# Reading a nanobody interface, swap by swap

Our target was a DUF1893 domain-containing protein from Borreliaceae: MISGLNPTLRLFKDHKILYSNMERGLKPLLEVDNFINKYIQNKEGLEIYDKVVGKAAAVIIYNIGLQNVQAGVVSQPAKDFLESRGIKVAYKKLVEKINDRAESLIESLENPEEVYKYMIKRGIIVNNL

Our starting binder was a 124-residue nanobody: EVQLVESGGGVVQPGGSLRLSCAASGFTISDAVMYWYRQAAGIERELIASIHTTGYTKYVDSVKGRFTISRDNSENTMYLQMNSLRAEDTGLYYCAALILTSPSPFGPDFKGYWGQGTLVTVSS

Predicted structure:
């Protein structure tokens, strides 16, 4: 249910919103990766807000190369993954896990490349470049 | 005071064109993400186009190639050029803005604003 103008994902720098997306799921993160590659020359100071950050989202954020993450909700595995790689995480709510069957399977994988391949294999995201 | 005022709606035949305007006051449009939404009767509002601070534009598939979002920063006005209009494009068209507000302990905060809407009717 929509209660107003509330993006699920925002990319910002220097107090300006550079990119926003209203869609749920992981597609906005893939789109913002494409946006960054096309429009952003220097990733320094980029911050991303994502409404829900589970392990899958965390892996994508890491692969994008962002150092500052804000989350509405972050899972413990996602937080641990990001912080172990030097990525700063701010959040409104921390949970033990995201209640999603795909997320439960992904949370047990330690290798970022393995997680990404798993997501493509299971159709959670589309390998369409 | 933030205000968004749409204009340019009307009745047009299929295949015709209209240009919508969204005049903004109380903020600088180049500092915000600006949106066009539309709402057909009995349906939730649908995001159809956006223009971001960088100039990056994005469209829903149903309007790609037919609609063009743009802005004129000197007039603080956003536009939607609608070409090749179809009956299914009929609806109330809203502009919207997402504006950065004061920082919070958990990062920057944002506020959304809506215009009143302008009616587009595509009819034979």

The site centred on target strand residues Lys16 to Ser20, together with Arg10 and Phe12, loop residues Leu5 and Pro7, and helical Phe35 and Tyr39. Numbering ran sequentially along each chain, without an antibody scheme.

Every structure and every effect on binding here was computed, and none was measured in a laboratory. At each step, a variant was ranked against the best design so far, which we'll call the parent.

## Step 1

The tyrosine 56 to serine variant was predicted to bind far less tightly than the parent. In the binder's CDR2, Tyr56 had rested against the target's Tyr19, Phe35 and Tyr39. With serine, the binder could not be placed reliably. Presumably so small a side chain could not replace a ring in that aromatic cluster.

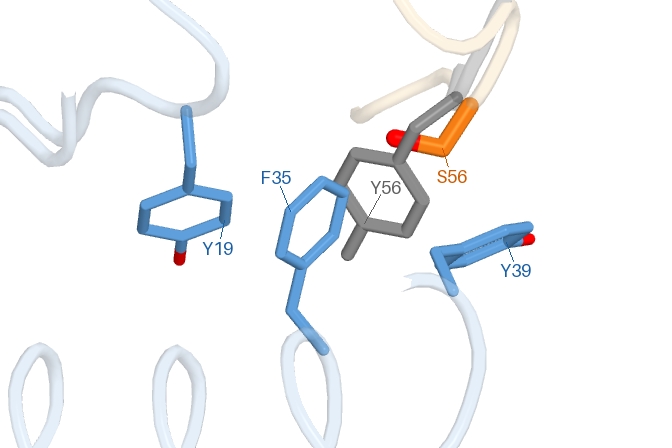
Tyrosine 56 (gray) to serine (orange), with target Tyr19, Phe35 and Tyr39 in blue. Here and below, any dashes link polar atoms that lie close in one sampled model; a bond that most other predictions lack is treated as absent in the text.

## Step 2

Tyrosine 35 to valine, with phenylalanine 110 to tryptophan, made a far weaker predicted hit. The binder's Tyr35, in CDR1, had touched target Leu5 and Met22 and hydrogen-bonded to Ser20. Its Phe110, in CDR3, had lain against target Arg10, Phe12 and Ile17. No trustworthy complex emerged, and either the shrinking or the enlargement could have been responsible.

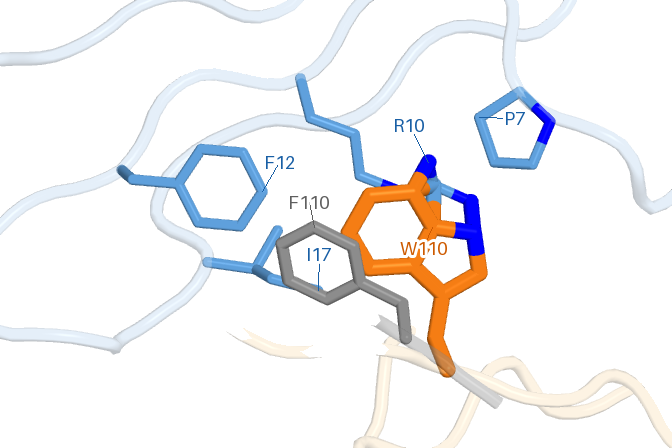
Phenylalanine 110 to tryptophan, with target Pro7, Arg10, Phe12 and Ile17.

## Step 3

When the binder carried lysine 58 to tyrosine and phenylalanine 106 to tryptophan, its predicted affinity fell. Lys58 in CDR2 had formed a salt bridge with target Glu31, while Phe106 in CDR3 had leaned on target Lys92. Losing the charge pair may have mattered, but the variant's placement was too uncertain to tell us.

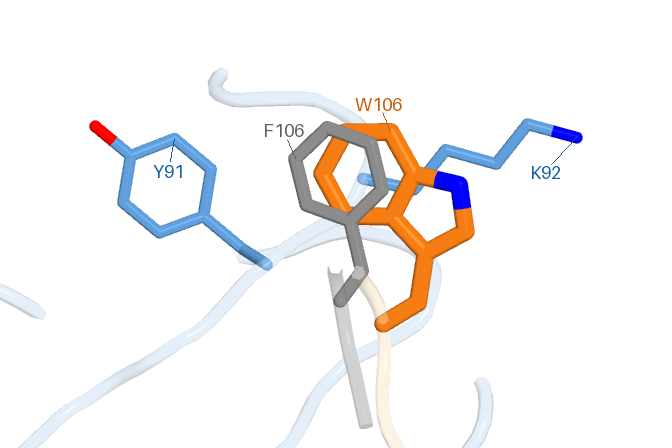
Phenylalanine 106 to tryptophan, with target Tyr91 and Lys92.

## Step 4

One change was made, threonine 54 to isoleucine, and modelled binding improved. In CDR2, threonine had touched target Leu18 and Phe35; isoleucine touched just Phe35. The benefit therefore probably came from chemistry, with a wholly nonpolar side chain better suiting that aromatic neighbour. This variant became the parent.

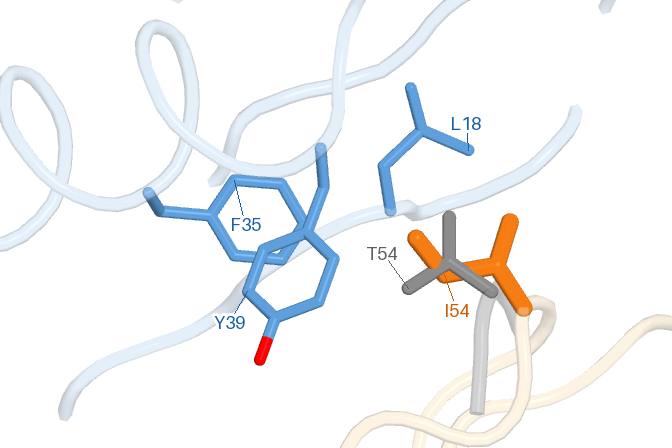
Threonine 54 to isoleucine, with target Leu18, Phe35 and Tyr39.

## Step 5

The leucine 98 to valine mutant was expected to bind less avidly than the parent. From CDR3, leucine had reached target Leu5, Pro7 and Ile17, whereas valine reached only Leu5. Other contacts along the binder's loop shifted too. Valine was probably too short to span this surface.

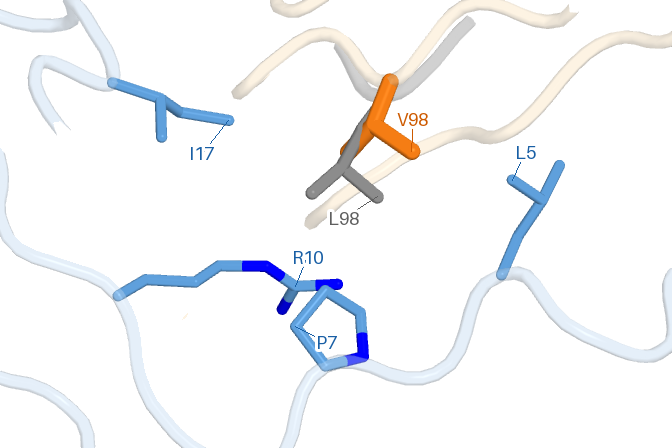
Leucine 98 to valine, with target Leu5, Pro7, Arg10 and Ile17.

## Step 6

A quick look at tyrosine 56 to valine with alanine 96 to tyrosine: the pair hurt predicted binding badly. No dependable binding geometry was found. The binder had again lost its ring in the aromatic cluster, and added bulk where its Ala96 had met target Leu5. Either could have done the damage.

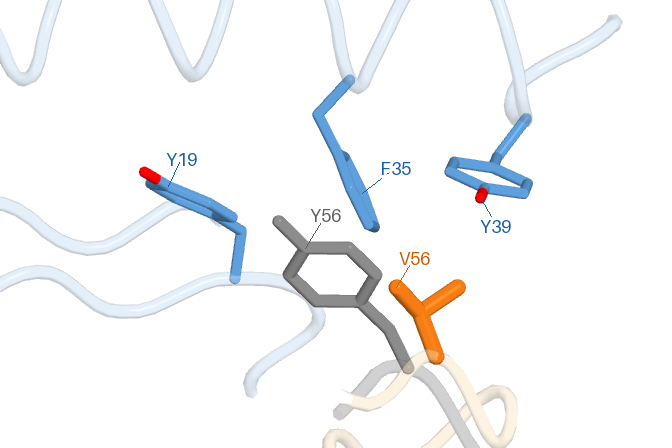
Tyrosine 56 to valine, with target Tyr19, Phe35 and Tyr39.

## Step 7

The variant with leucine 98 to glutamate and proline 108 to tyrosine was predicted to bind far more tightly, and became the parent. Binder Glu98 gave up target Leu5, kept Pro7 and Ile17, and formed a salt bridge with Arg10. Further along CDR3, Tyr108 touched target Phe12 as proline had, while a backbone hydrogen bond replaced simple packing against target Gln70. Both the charge pairing and the hydrogen bond plausibly helped, but they arrived together, so neither swap earned the credit alone.

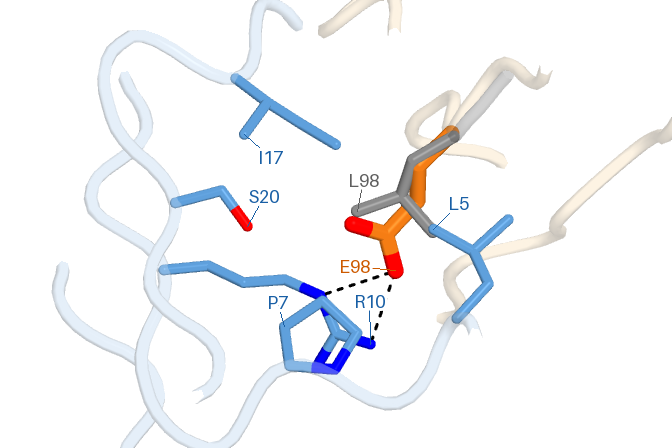
Leucine 98 to glutamate, with target Leu5, Pro7, Arg10, Ile17 and Ser20.

## Step 8

With tyrosine 108 to threonine and phenylalanine 110 to tyrosine, the binder was a much weaker computed hit. Its Thr108 left target Phe12 and Gln70 and merely brushed Lys92. Its Tyr110 kept target Arg10 and Ile17 but lost Phe12 and Tyr49. Both positions had let go of the same target phenylalanine, a likely source of the decline.

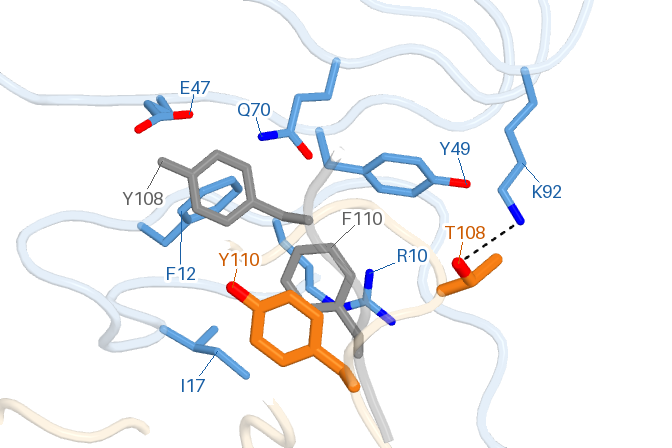
Tyrosine 108 to threonine and phenylalanine 110 to tyrosine, with target residues including Arg10, Phe12, Tyr49 and Gln70.

## Step 9

When the binder carried threonine 53 to serine and isoleucine 99 to arginine, its predicted affinity rose, and both swaps were carried forward. In CDR2, Ser53 preserved the hydrogen bond to the backbone of target Ile17 and added contact with Leu18. In CDR3, residue 99 only grazed target Ile17, before and after. Dropping a methyl group may have eased the fit against the strand, though the arginine could also have contributed.

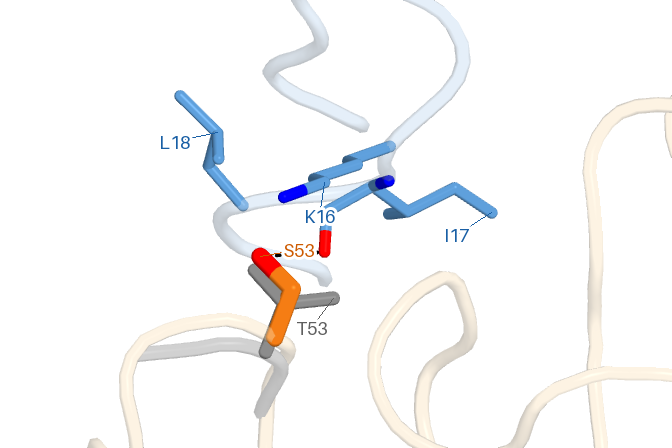
Threonine 53 to serine, with target Lys16, Ile17 and Leu18.

## Step 10

Two changes were made, tyrosine 108 to glutamine and glycine 112 to glutamine, and modelled binding stayed about the same. The parent was retained. Binder Gln108 kept both the contact with target Phe12 and the backbone hydrogen bond to Gln70, suggesting that a ring was not essential. Binder Gln112 settled against target Leu5, which glycine had scarcely reached, while binder Lys58 traded its salt bridge for a hydrogen bond. Gains and losses may have cancelled.

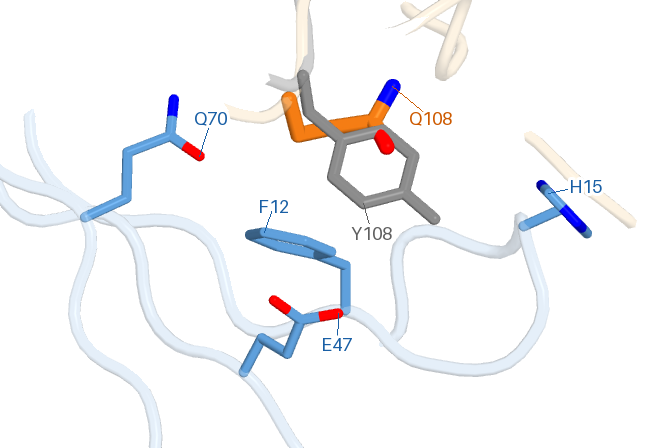
Tyrosine 108 to glutamine, with target Phe12, His15, Glu47 and Gln70.

## Step 11

The mutant with aspartate 31 to leucine and tyrosine 35 to threonine was expected to bind far less avidly. In CDR1, Leu31 kept aspartate's contact with target Lys16 and its backbone hydrogen bond with Ile17. Binder Thr35, however, had no lasting hold on target Leu5, Met22 or Ser20. That pointed toward the missing tyrosine, although removing a negative charge beside a lysine may also have cost something.

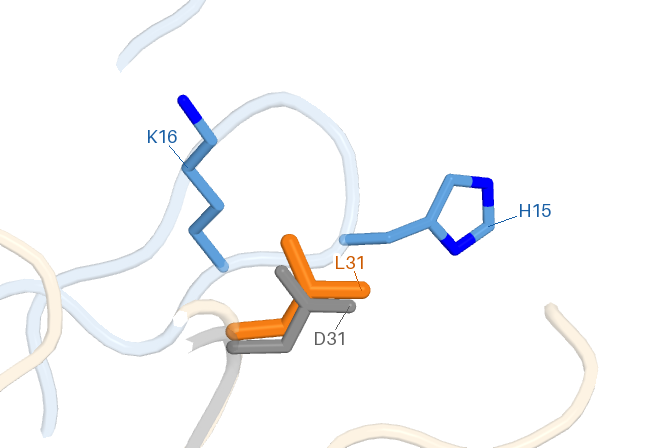
Aspartate 31 to leucine, with target His15 and Lys16.

## Step 12

A quick look at isoleucine 54 to asparagine with tyrosine 108 to aspartate: predicted binding suffered greatly. Binder Asn54 still touched target Phe35 and Tyr39, as isoleucine did in this parent, but offered those rings a polar amide. Binder Asp108 abandoned target Phe12 and Gln70 for Tyr49 and a salt bridge with Lys92. New charge pairing apparently could not make up for the disturbed packing.

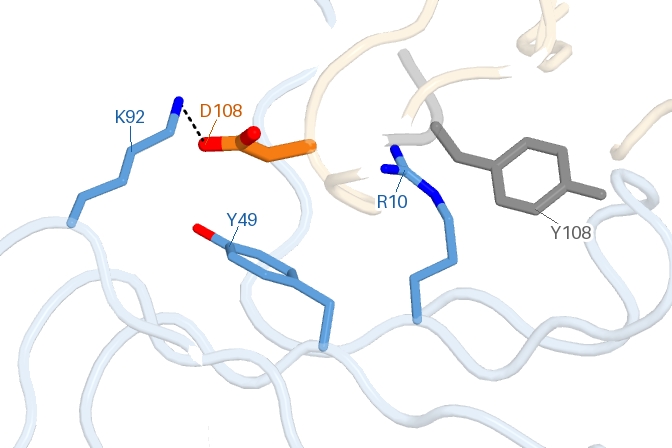
Tyrosine 108 to aspartate, with the old binder overlaid on the new pose, beside target Arg10, Tyr49 and Lys92.

## Step 13

The variant with isoleucine 54 to threonine and tyrosine 108 to glutamate was predicted to bind much less tightly. Binder Thr54 kept target Phe35 but lost Tyr39, and binder Glu108 made no consistent contact. The binder's Leu100 also slipped off target Phe12. Undoing the swap from step 4 and loosening CDR3 probably both contributed.

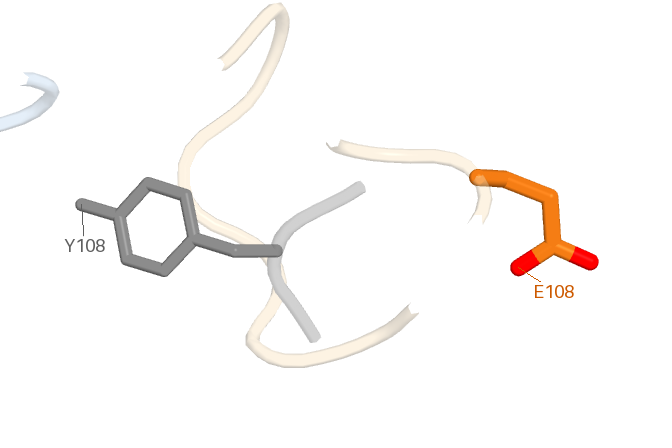
Tyrosine 108 to glutamate, with the old binder overlaid on the new pose and no target residue near enough to draw.

## Step 14

Isoleucine 54 to valine, with alanine 96 to leucine, gave a weaker predicted hit. Binder Val54 still met target Phe35 and Tyr39. Binder Leu96 pressed against target Leu5, which alanine had only skimmed in this parent, but framework Trp114 lost its own contact there. Crowding around that target leucine, or a less complete fit from valine, could have explained the decline.

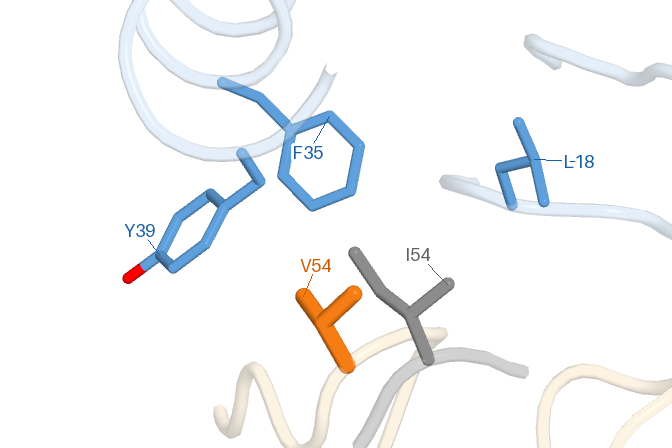
Isoleucine 54 to valine, with target Leu18, Phe35 and Tyr39.

## Step 15

When the binder carried tyrosine 35 to leucine and phenylalanine 110 to aspartate, its computed affinity fell steeply. Its Leu35 hardly reached target Leu5 and Met22, and had no hydroxyl to offer Ser20. Its Asp110 held none of phenylalanine's contacts with target Arg10, Phe12, Ile17 and Tyr49. Both replacements seemed too small for the job, and a negative charge did not guarantee pairing with the arginine.

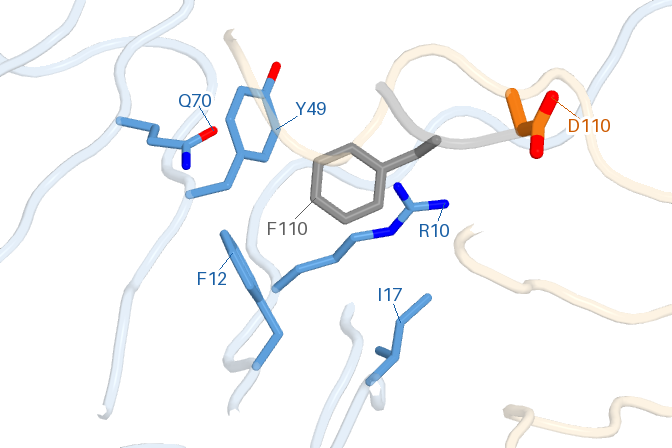
Phenylalanine 110 to aspartate, with target Arg10, Phe12, Ile17, Tyr49 and Gln70.

## Step 16

One change was made, serine 53 to methionine, and modelled binding declined. Methionine still touched target Leu18, but the hydrogen bond to the Ile17 backbone disappeared, and binder Ile54 came away from target Phe35. Threonine and serine had both made that bond, so this position appeared to suit a small side chain bearing a hydroxyl.

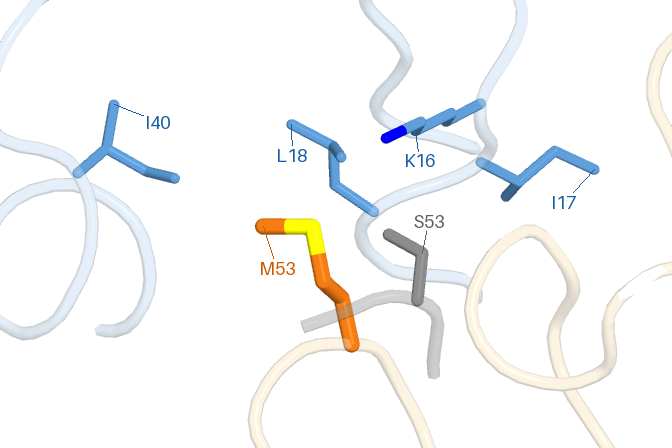
Serine 53 to methionine, with target Lys16, Ile17, Leu18 and Ile40.

## Step 17

The mutant with aspartate 31 to glutamate and alanine 96 to valine was expected to bind less avidly. The binder's Glu31 preserved the contacts with target Lys16 and Ile17, and its Val96 made fuller contact with target Leu5. Nothing was visibly lost, so the contacts did not explain this result.

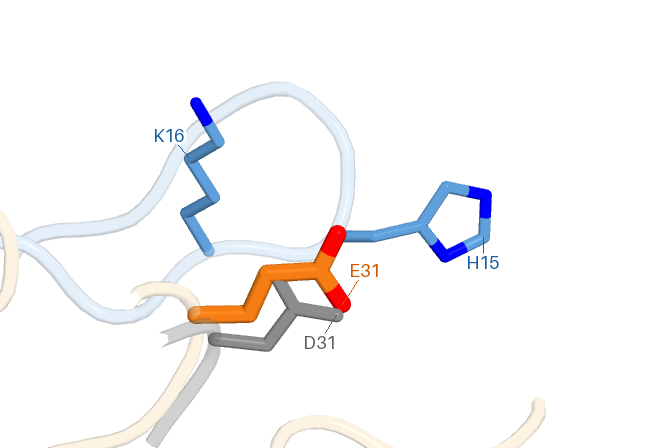
Aspartate 31 to glutamate, with target His15 and Lys16.

## What this target asked of a binder

The best design was the variant from step 9: EVQLVESGGGVVQPGGSLRLSCAASGFTISDAVMYWYRQAAGIERELIASIHSIGYTKYVDSVKGRFTISRDNSENTMYLQMNSLRAEDTGLYYCAAERLTSPSPFGYDFKGYWGQGTLVTVSS

It differed from the start at Ser53, Ile54, Glu98, Arg99 and Tyr108. Its predicted binding was far better, and its interface was modelled with confidence.

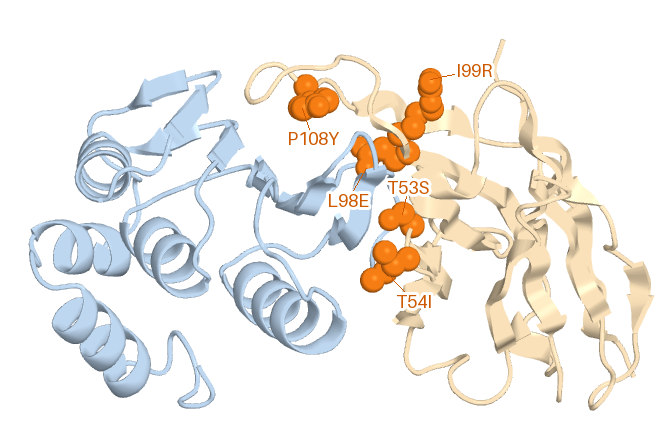
The whole final complex, with the target pale blue, the binder pale orange and the side chains that differ from the start as orange spheres.

So what did the predictions favor? In CDR2, they favored a small hydroxyl-bearing residue at 53 for the target's strand backbone, with nonpolar Ile54 and aromatic Tyr56 against target Phe35 and Tyr39. The best design also retained Lys58 opposite target Glu31 and, in CDR1, Tyr35 reaching target Leu5, Met22 and Ser20.

In CDR3, they favored Glu98 paired with target Arg10, Phe110 against target Phe12 and its neighbours, and a residue at 108 that held target Phe12 and Gln70, as tyrosine and glutamine both did. These preferences, like those at binder positions 35 and 58, rested on paired swaps, and the role of binder Arg99 remained unresolved.

The predictions argued against shrinking the binder's aromatics at 35, 56 or 110, and against methionine at 53 or valine at 98. Variants with threonine or an acid at 108, or something larger than alanine at 96, also fared worse, though always alongside another swap. Overall, they favored keeping the aromatic packing intact and adding charge where it could reach a partner without disturbing that fit.